# Tuning a minibinder against a DUF2019 protein

The target is a DUF2019 domain-containing protein from Heyndrickxia: MDIQKYINEYIDSCILHGCATEEGNDKLINKSYKKIITNYNNLKRLDDIGLKALVKLLDHSNLSVQLWSASHLLSFNENLSKNKLEKLLLETGIVSLNAEITLEEWGNNQLRF

The starting binder has 75 residues: MKSVEELKKELSEKGLVKKKDLDKGEKKFKSGEITLSELSRFLGIAWQISGDPDSDEDEFNELKKEFVEEVEAEQ

Computed backbone of the complex, before any changes:
């Protein structure tokens, strides 16, 4: 029950974040970002079960869900995560800029999550 | 009235956005790779990904707005 709530809120918040980012709505961007982080941390605390849920999200149809799940998986499965992020670099829109920054900061060991 | 370089210094020293990302965003905008709106969103992403965890959201948003406005004015 709790894991499915975390998964659903993570997905919803990633989608909202993507929309808000494309629209430039700073308050909504920051609000949805905080929800993404909260639900990521809840999934992370469930260890393998939570990490497997994030891996499934790499194949979600929404590009923002793909971006955030790949970003959060970098420290757990670098190759799988980098491959997804590199594919996102080919997309149009803000998701490609987000992937670019994420890959750069991962390589510099400076991700804040 | 703050210059672009003064705003870069303030944003970076406060741990809000790294100087390299401010320079990159400005360069992308001036070259036409991204729009002004995309520059604003680029800076938000930079703060979310690598900003100081203790940094202030309202302060970031205010300085970002000033930076974006000044970059446009100098072009």
């Amino acid at each position: 029950m709790d894991i499915q709530k975390y998964i659903n809120e993570y997905i919803d918040s990633c989608i909202l974040h993507g929309c808000a980012t494309e629209e430039g709505n700073d308050k909504l961007i920051n609000k949805s970002y905080k929800k993404i982080i909260t639900n990521y941390n809840n999934l992370k605390r469930l260890d393998d079960i939570g990490l497997k849920a994030l891996v499934k999200l790499l194949d979600h149809s929404n590009l923002s869900v793909q971006l955030w799940s790949a970003s959060h998986l970098l420290s757990f499965n670098e190759n799988l995560s980098k491959n997804k992020l590199e594919k996102l670099l080919l997309e149009t829109g803000i998701v490609s800029l987000n992937a670019e920054i994420t890959l750069e900061e991962w390589g510099n060991n400076q991700l804040r999550f | 009235m703050k210059s672009v370089e003064e705003l870069k210094k303030e944003l970076s020293e406060k741990g809000l956005v790294k100087k390299k990302d401010l320079d990159k965003g400005e360069k992308k905008f001036k070259s036409g790779e991204i729009t002004l709106s995309e520059l604003s969103r680029f800076l938000g992403i930079a703060w979310q990904i690598s900003g100081d965890p203790d940094s202030d959201e309202d302060e970031f948003n205010e300085l970002k707005k000033e930076f974006v406005e000044e970059v446009e004015a100098e072009q």

The target's site is mostly helical. Its hydrophobic residues I94, L97 and I101 adjoin an acidic stretch, E100, E104 and E105, while H17, T21, E22, D26, N30 and Y33 form a largely polar flank. All structures and effects on binding here are computed predictions, not measurements.

## 1. D21->Y

Binder D21, in helix 2, sits near the like-charged target residues E104 and E105. Would you keep D21->Y or drop it?

Prediction: Keep it; binding improves greatly.

Y21 lies against target I101, E104 and E105 and hydrogen-bonds to E105, probably both relieving repulsion and adding contact surface. This mutant becomes the best design so far.

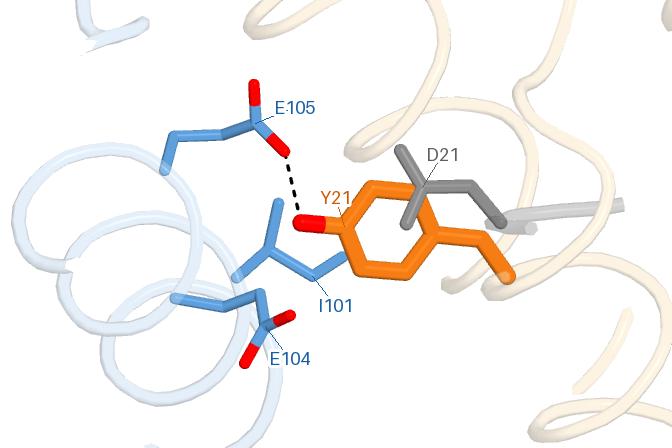
D21->Y beside target I101, E104 and E105, with the old side chain gray, the new one orange and target residues blue. Here and below, any dashes link polar atoms that lie close in one sampled model; the text follows the consensus of the predictions, so the two can differ.

## 2. Y21->G

Binder Y21 now spans target I101, E104 and E105. Which direction does affinity move with Y21->G?

Prediction: Sharply downward.

G21 makes no lasting contact, and binder K20 loses its salt bridge to target E105. The ring itself seems valuable, and glycine may also loosen the helix.

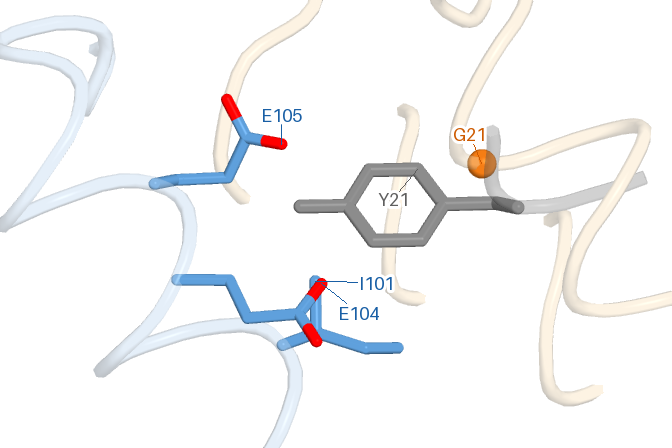
Y21->G beside target I101, E104 and E105.

## 3. K20->R/I45->N

Binder K20, in helix 2, pairs with target E104 and E105; binder I45, in helix 3, nestles among target T21, I94, N98 and I101. Does K20->R/I45->N improve binding?

Prediction: No, it is a regression.

R20 keeps both salt bridges, whereas N45 contacts only target N98, through packing and a hydrogen bond. Lost hydrophobic contact is the likelier cause, though neither substitution is isolated.

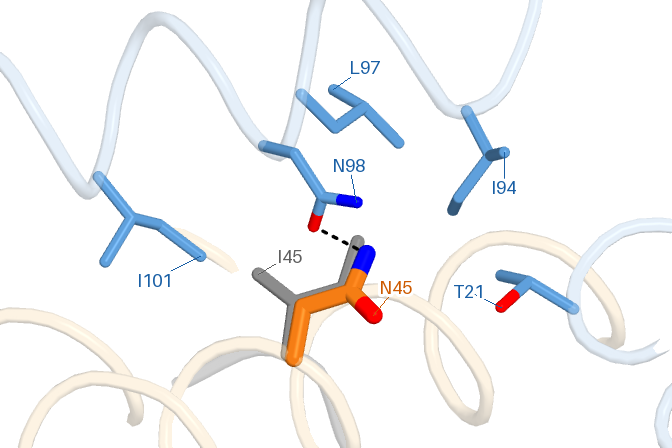
I45->N among target T21, I94, L97, N98 and I101.

## 4. R41->E

Binder R41, in helix 3, hydrogen-bonds to the backbone of target E22 and rests against E22 and I94. Does R41->E compromise recognition?

Prediction: Yes, severely.

The binder shifts, and E41 instead meets target H17, T21 and N98. Glutamate cannot donate a hydrogen bond to the backbone, and its charge probably suits this acidic site poorly.

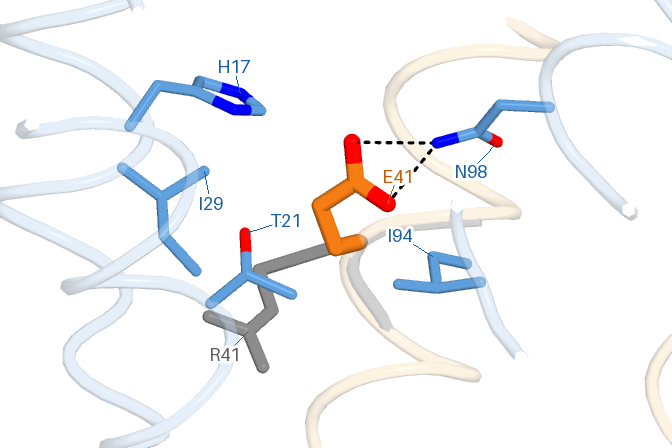
R41->E near target H17, T21 and N98, with the old binder overlaid on the new pose.

## 5. E38->N/E57->D

Binder E38, in helix 3, grazes target I94 and L97; binder E57, in helix 4, leans on target N30. Is binding lower or higher after E38->N/E57->D?

Prediction: Neither; essentially the same.

N38 touches target I94 and D57 hydrogen-bonds to target N30, while binder I45 loses contact with I94. These small changes may cancel, and neither substitution is kept.

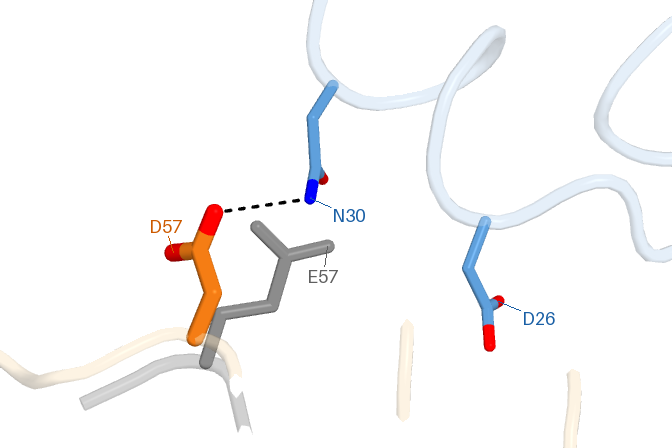
E57->D near target D26 and N30.

## 6. Y21->H

Binder Y21 covers target I101, E104 and E105. True or false: with Y21->H, the mutant binds less well than the best design so far.

Prediction: True, far less well.

H21 still hydrogen-bonds to target E105 but no longer lies against I101 or E104, suggesting that tyrosine's broader coverage matters.

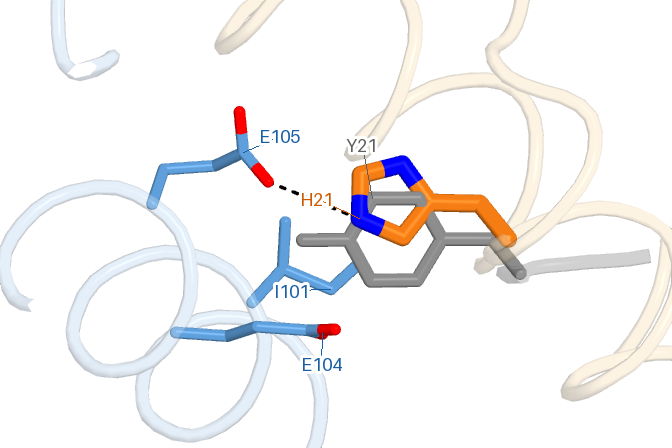
Y21->H beside target I101, E104 and E105.

## 7. E57->R

Binder E57 rests against target N30. Would you keep the charge reversal E57->R or drop it?

Prediction: Either way; binding hardly shifts.

R57 only brushes target D26 and N30, so this contact probably contributes little. E57 stays.

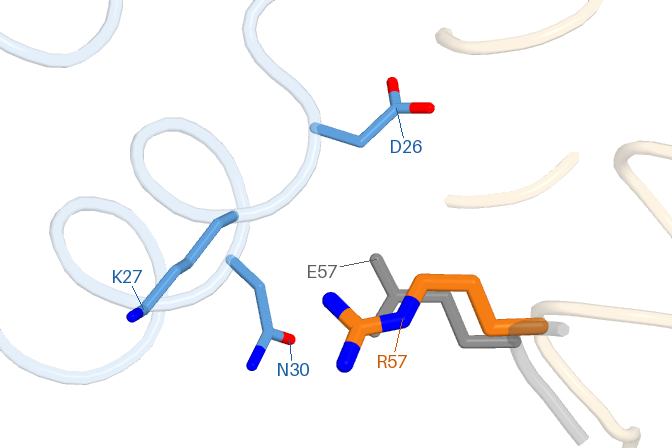
E57->R near target D26, K27 and N30.

## 8. R41->N

Binder R41 reaches target E22 and I94. Which way does affinity move with R41->N?

Prediction: Steeply downward.

N41 hydrogen-bonds to the backbone of target T21 but loses both former partners. Since a neutral replacement also suffers, length, positive charge or both appear important.

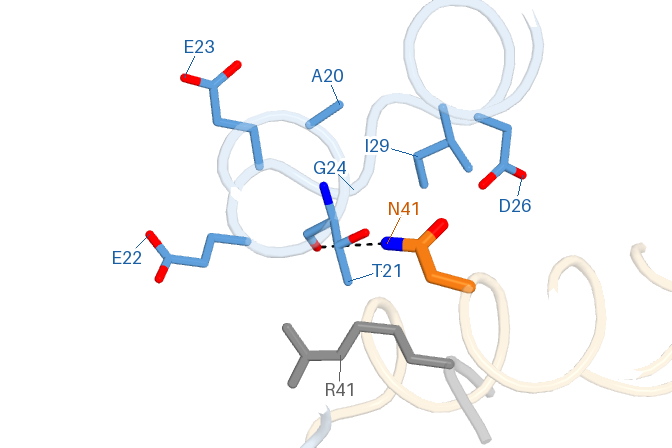
R41->N near target T21, E22 and G24.

## 9. F42->I

Binder F42, in helix 3, sits on target L97 and I101. Does F42->I represent an improvement in binding?

Prediction: No, a large regression.

I42 retains target L97 but loses I101. Hydrophobicity alone seems insufficient without an aromatic ring's reach.

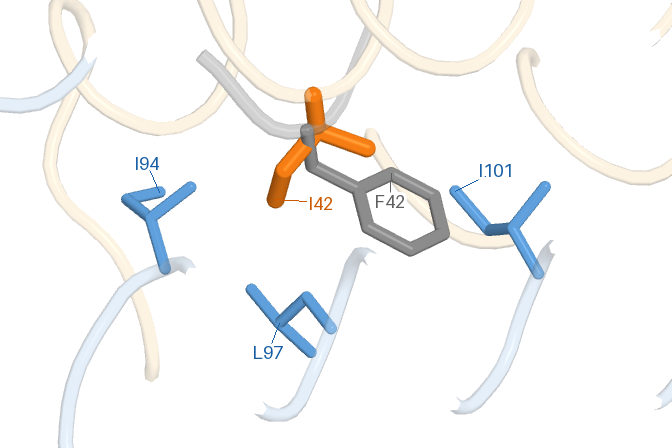
F42->I beside target I94, L97 and I101.

## 10. K28->R/I45->M

Binder K28, in helix 2, forms a salt bridge with target E100; binder I45 contacts target T21, I94, N98 and I101. Does K28->R/I45->M compromise recognition?

Prediction: Yes, recognition weakens.

R28 keeps the bridge, and M45 trades target I101 for L97. Methionine's flexibility or arginine's different shape could be responsible; the contacts do not settle it.

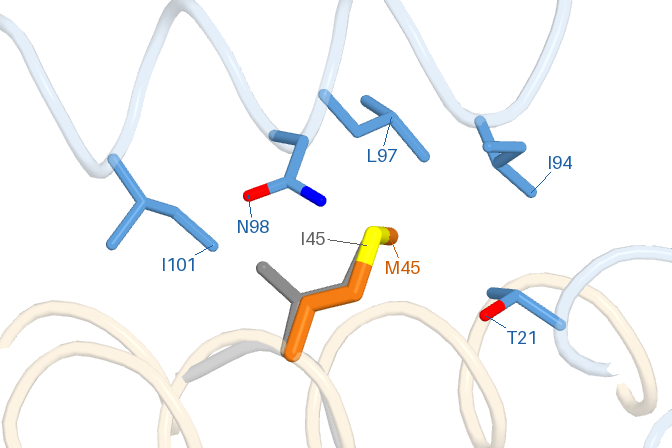
I45->M among target T21, I94, L97, N98 and I101.

## 11. E57->K

Binder E57 touches target N30 on the polar flank. Is binding lower or higher after E57->K?

Prediction: Neither; about the same.

K57 has no persistent partner, again suggesting that this contact is dispensable. The substitution is not carried forward.

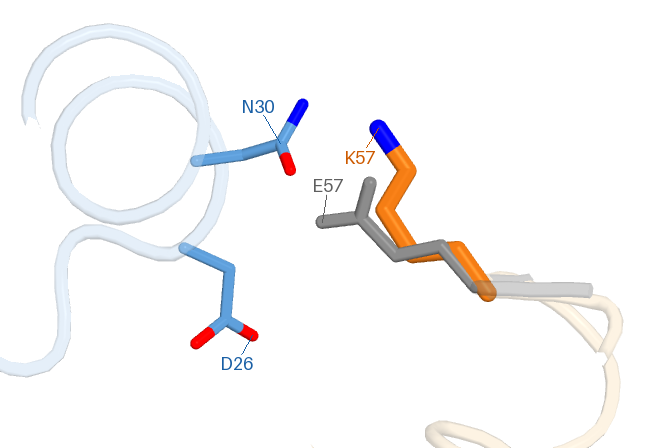
E57->K near target D26 and N30.

## 12. K14->E

Binder K14, in helix 1, makes no sustained target contact. True or false: K14->E weakens binding.

Prediction: False; the mutant binds about as well.

E14 also lacks a partner and is probably too distant for its charge to matter. K14 stays.

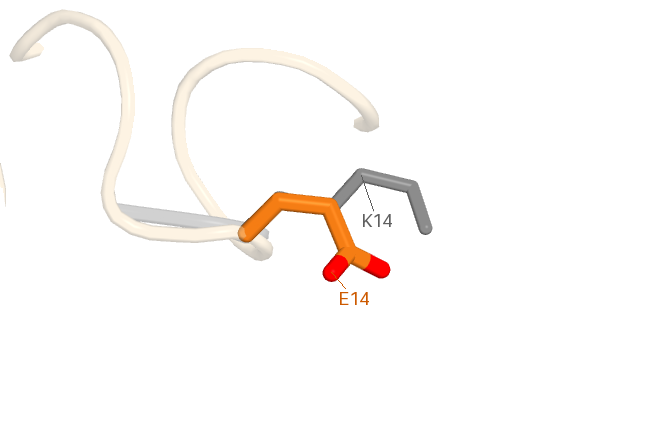
K14->E, with no target residue close enough to draw.

## 13. K28->D/A46->W

Binder K28 pairs with target E100, while binder A46, in helix 3, skims target I101. Would you keep K28->D/A46->W or drop it?

Prediction: Drop it; binding suffers badly.

The salt bridge disappears and the binder repositions. W46 hydrogen-bonds to target N98 and presses against I101, T102 and L111. Charge reversal, tryptophan's bulk or both may outweigh those new contacts.

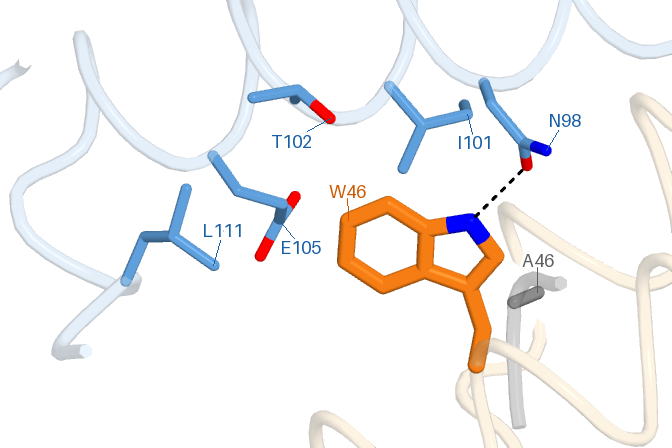
A46->W among target N98, I101, T102, E105 and L111.

## 14. Y21->H/N61->E

Binder Y21 spans target I101, E104 and E105; binder N61, in helix 4, just reaches target D26. Where does affinity go with Y21->H/N61->E?

Prediction: Far downward.

H21 again holds only target E105. E61 hydrogen-bonds to target N30 but brings negative charge near D26. Histidine alone already causes a large predicted loss, so E61's effect is unclear.

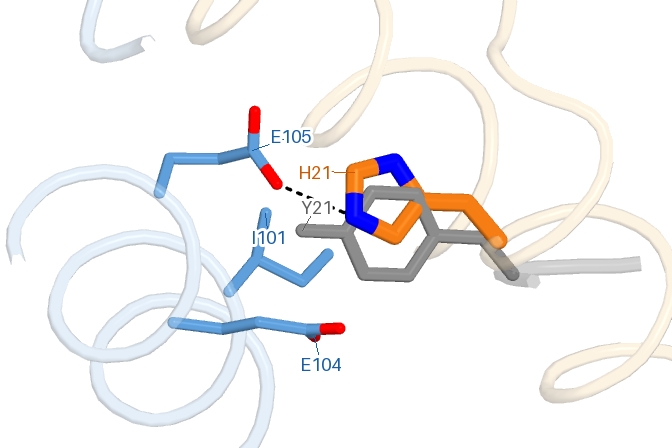
Y21->H beside target I101, E104 and E105.

## 15. K28->Q

Binder K28 offsets the charge of target E100. Does K28->Q improve binding?

Prediction: No, it is a major regression.

Neutral Q28 finds no regular partner. With no other contact changing, the lost salt bridge is the likely cause.

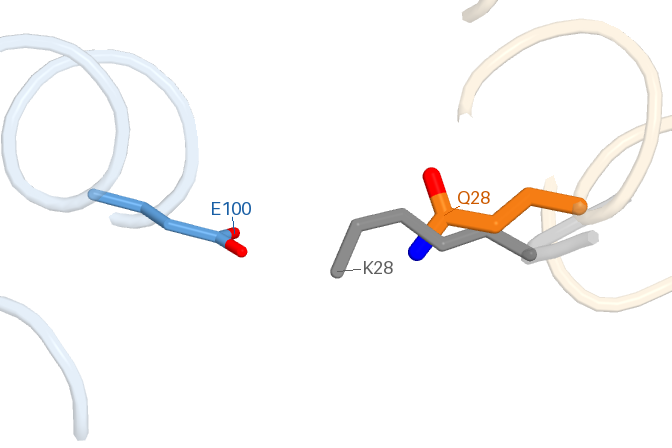
K28->Q near target E100.

## 16. K18->S/Q48->N

Binder K18, in a loop, pairs with target E105 and hydrogen-bonds to Q110. Binder Q48, in helix 3, hydrogen-bonds to target H17, touches Y33 and has a backbone hydrogen bond with R112. Does K18->S/Q48->N compromise recognition?

Prediction: Yes, recognition suffers.

S18 loses its hold, and N48 only grazes target I29, N30 and R112. Both side chains appear too short, though their effects cannot be separated.

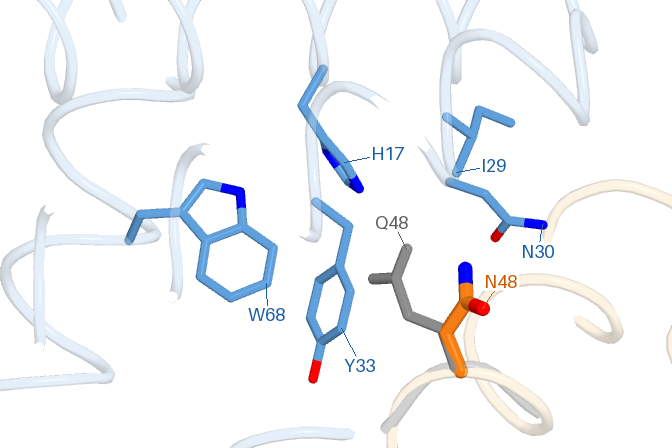
Q48->N near target H17, I29, N30, Y33 and W68.

## 17. R41->K/F42->Y

Binder R41 engages target E22 and I94, while binder F42 covers target L97 and I101. Is binding lower or higher after R41->K/F42->Y?

Prediction: Higher.

K41 and Y42 keep the same partners, including the hydrogen bond to target E22's backbone. Positive charge and an aromatic ring survive, but the contacts do not explain the gain or show which substitution supplies it. Both join Y21 in the best design so far.

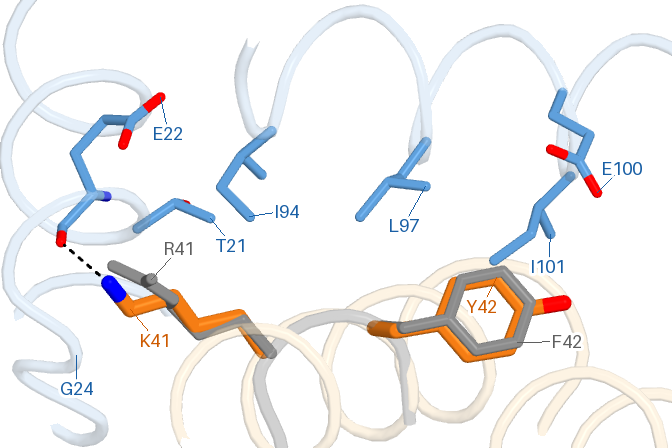
R41->K/F42->Y beside target E22, I94, L97 and I101.

## 18. I45->L

Binder I45 still sits among target T21, I94, N98 and I101. True or false: with I45->L, the mutant binds less well than the best design so far.

Prediction: False; binding is about equal.

L45 exchanges target I101 for L97, as methionine does, so that exchange need not be costly. Either branched hydrophobic side chain seems to fit, and I45 stays.

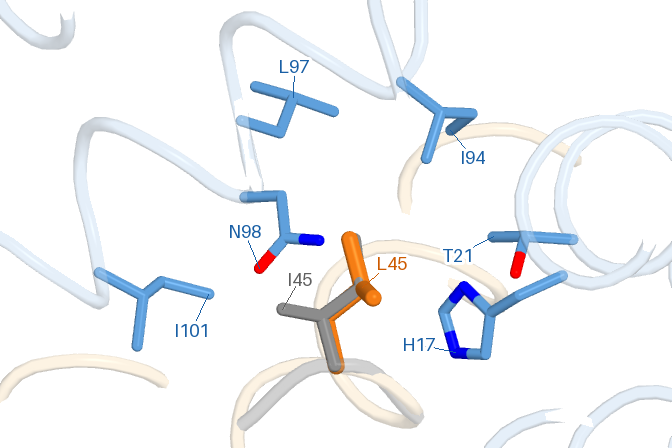
I45->L among target T21, I94, L97, N98 and I101.

## 19. K18->M/Q48->D

Binder K18 engages target E105 and Q110; binder Q48 meets target H17 and Y33. Would you keep K18->M/Q48->D or drop it?

Prediction: Drop it; binding weakens greatly.

M18 merely brushes target E105, and D48 has no lasting contact. Losing polar interactions probably explains the decline, though either position could dominate.

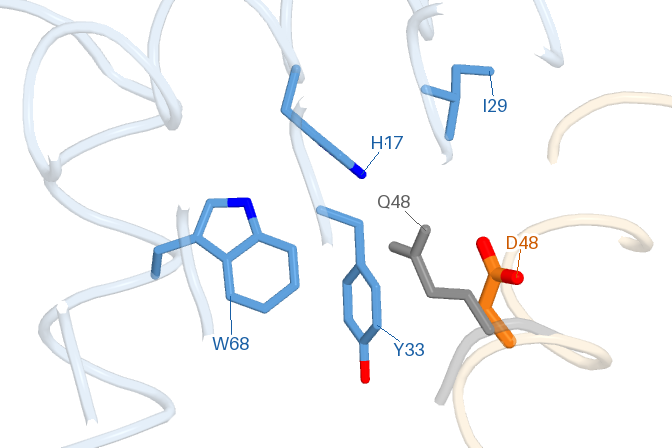
Q48->D near target H17, I29, Y33 and W68.

## What this target wants

The best design overall carries D21->Y/R41->K/F42->Y and is predicted to bind far better than the start: MKSVEELKKELSEKGLVKKKYLDKGEKKFKSGEITLSELSKYLGIAWQISGDPDSDEDEFNELKKEFVEEVEAEQ

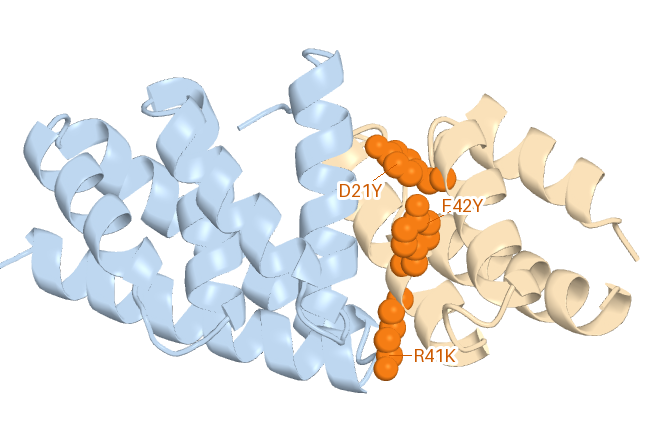
The final complex, with the target pale blue, the binder pale orange and side chains that differ from the start as orange spheres.

The predictions favor hydrophobic coverage around target I94, L97 and I101. On the binder, that means tyrosine at 21, which also hydrogen-bonds to target E105, an aromatic ring at 42, and isoleucine or leucine at 45.

Around this center, they favor long, positive binder side chains: lysine at 28 facing target E100, and lysine or arginine at 41 reaching target E22's backbone. Binder K41 with Y42 is the best pairing tried. Binder K18 and Q48 also seem worth preserving, although they are only changed together, while positions 14 and 57 tolerate charge reversal.

The predictions disfavor shrinking the binder's rings at 21 and 42 or removing positive charge at 28 or 41. Paired substitutions also suggest caution with a polar residue at 45 or a bulky one at 46.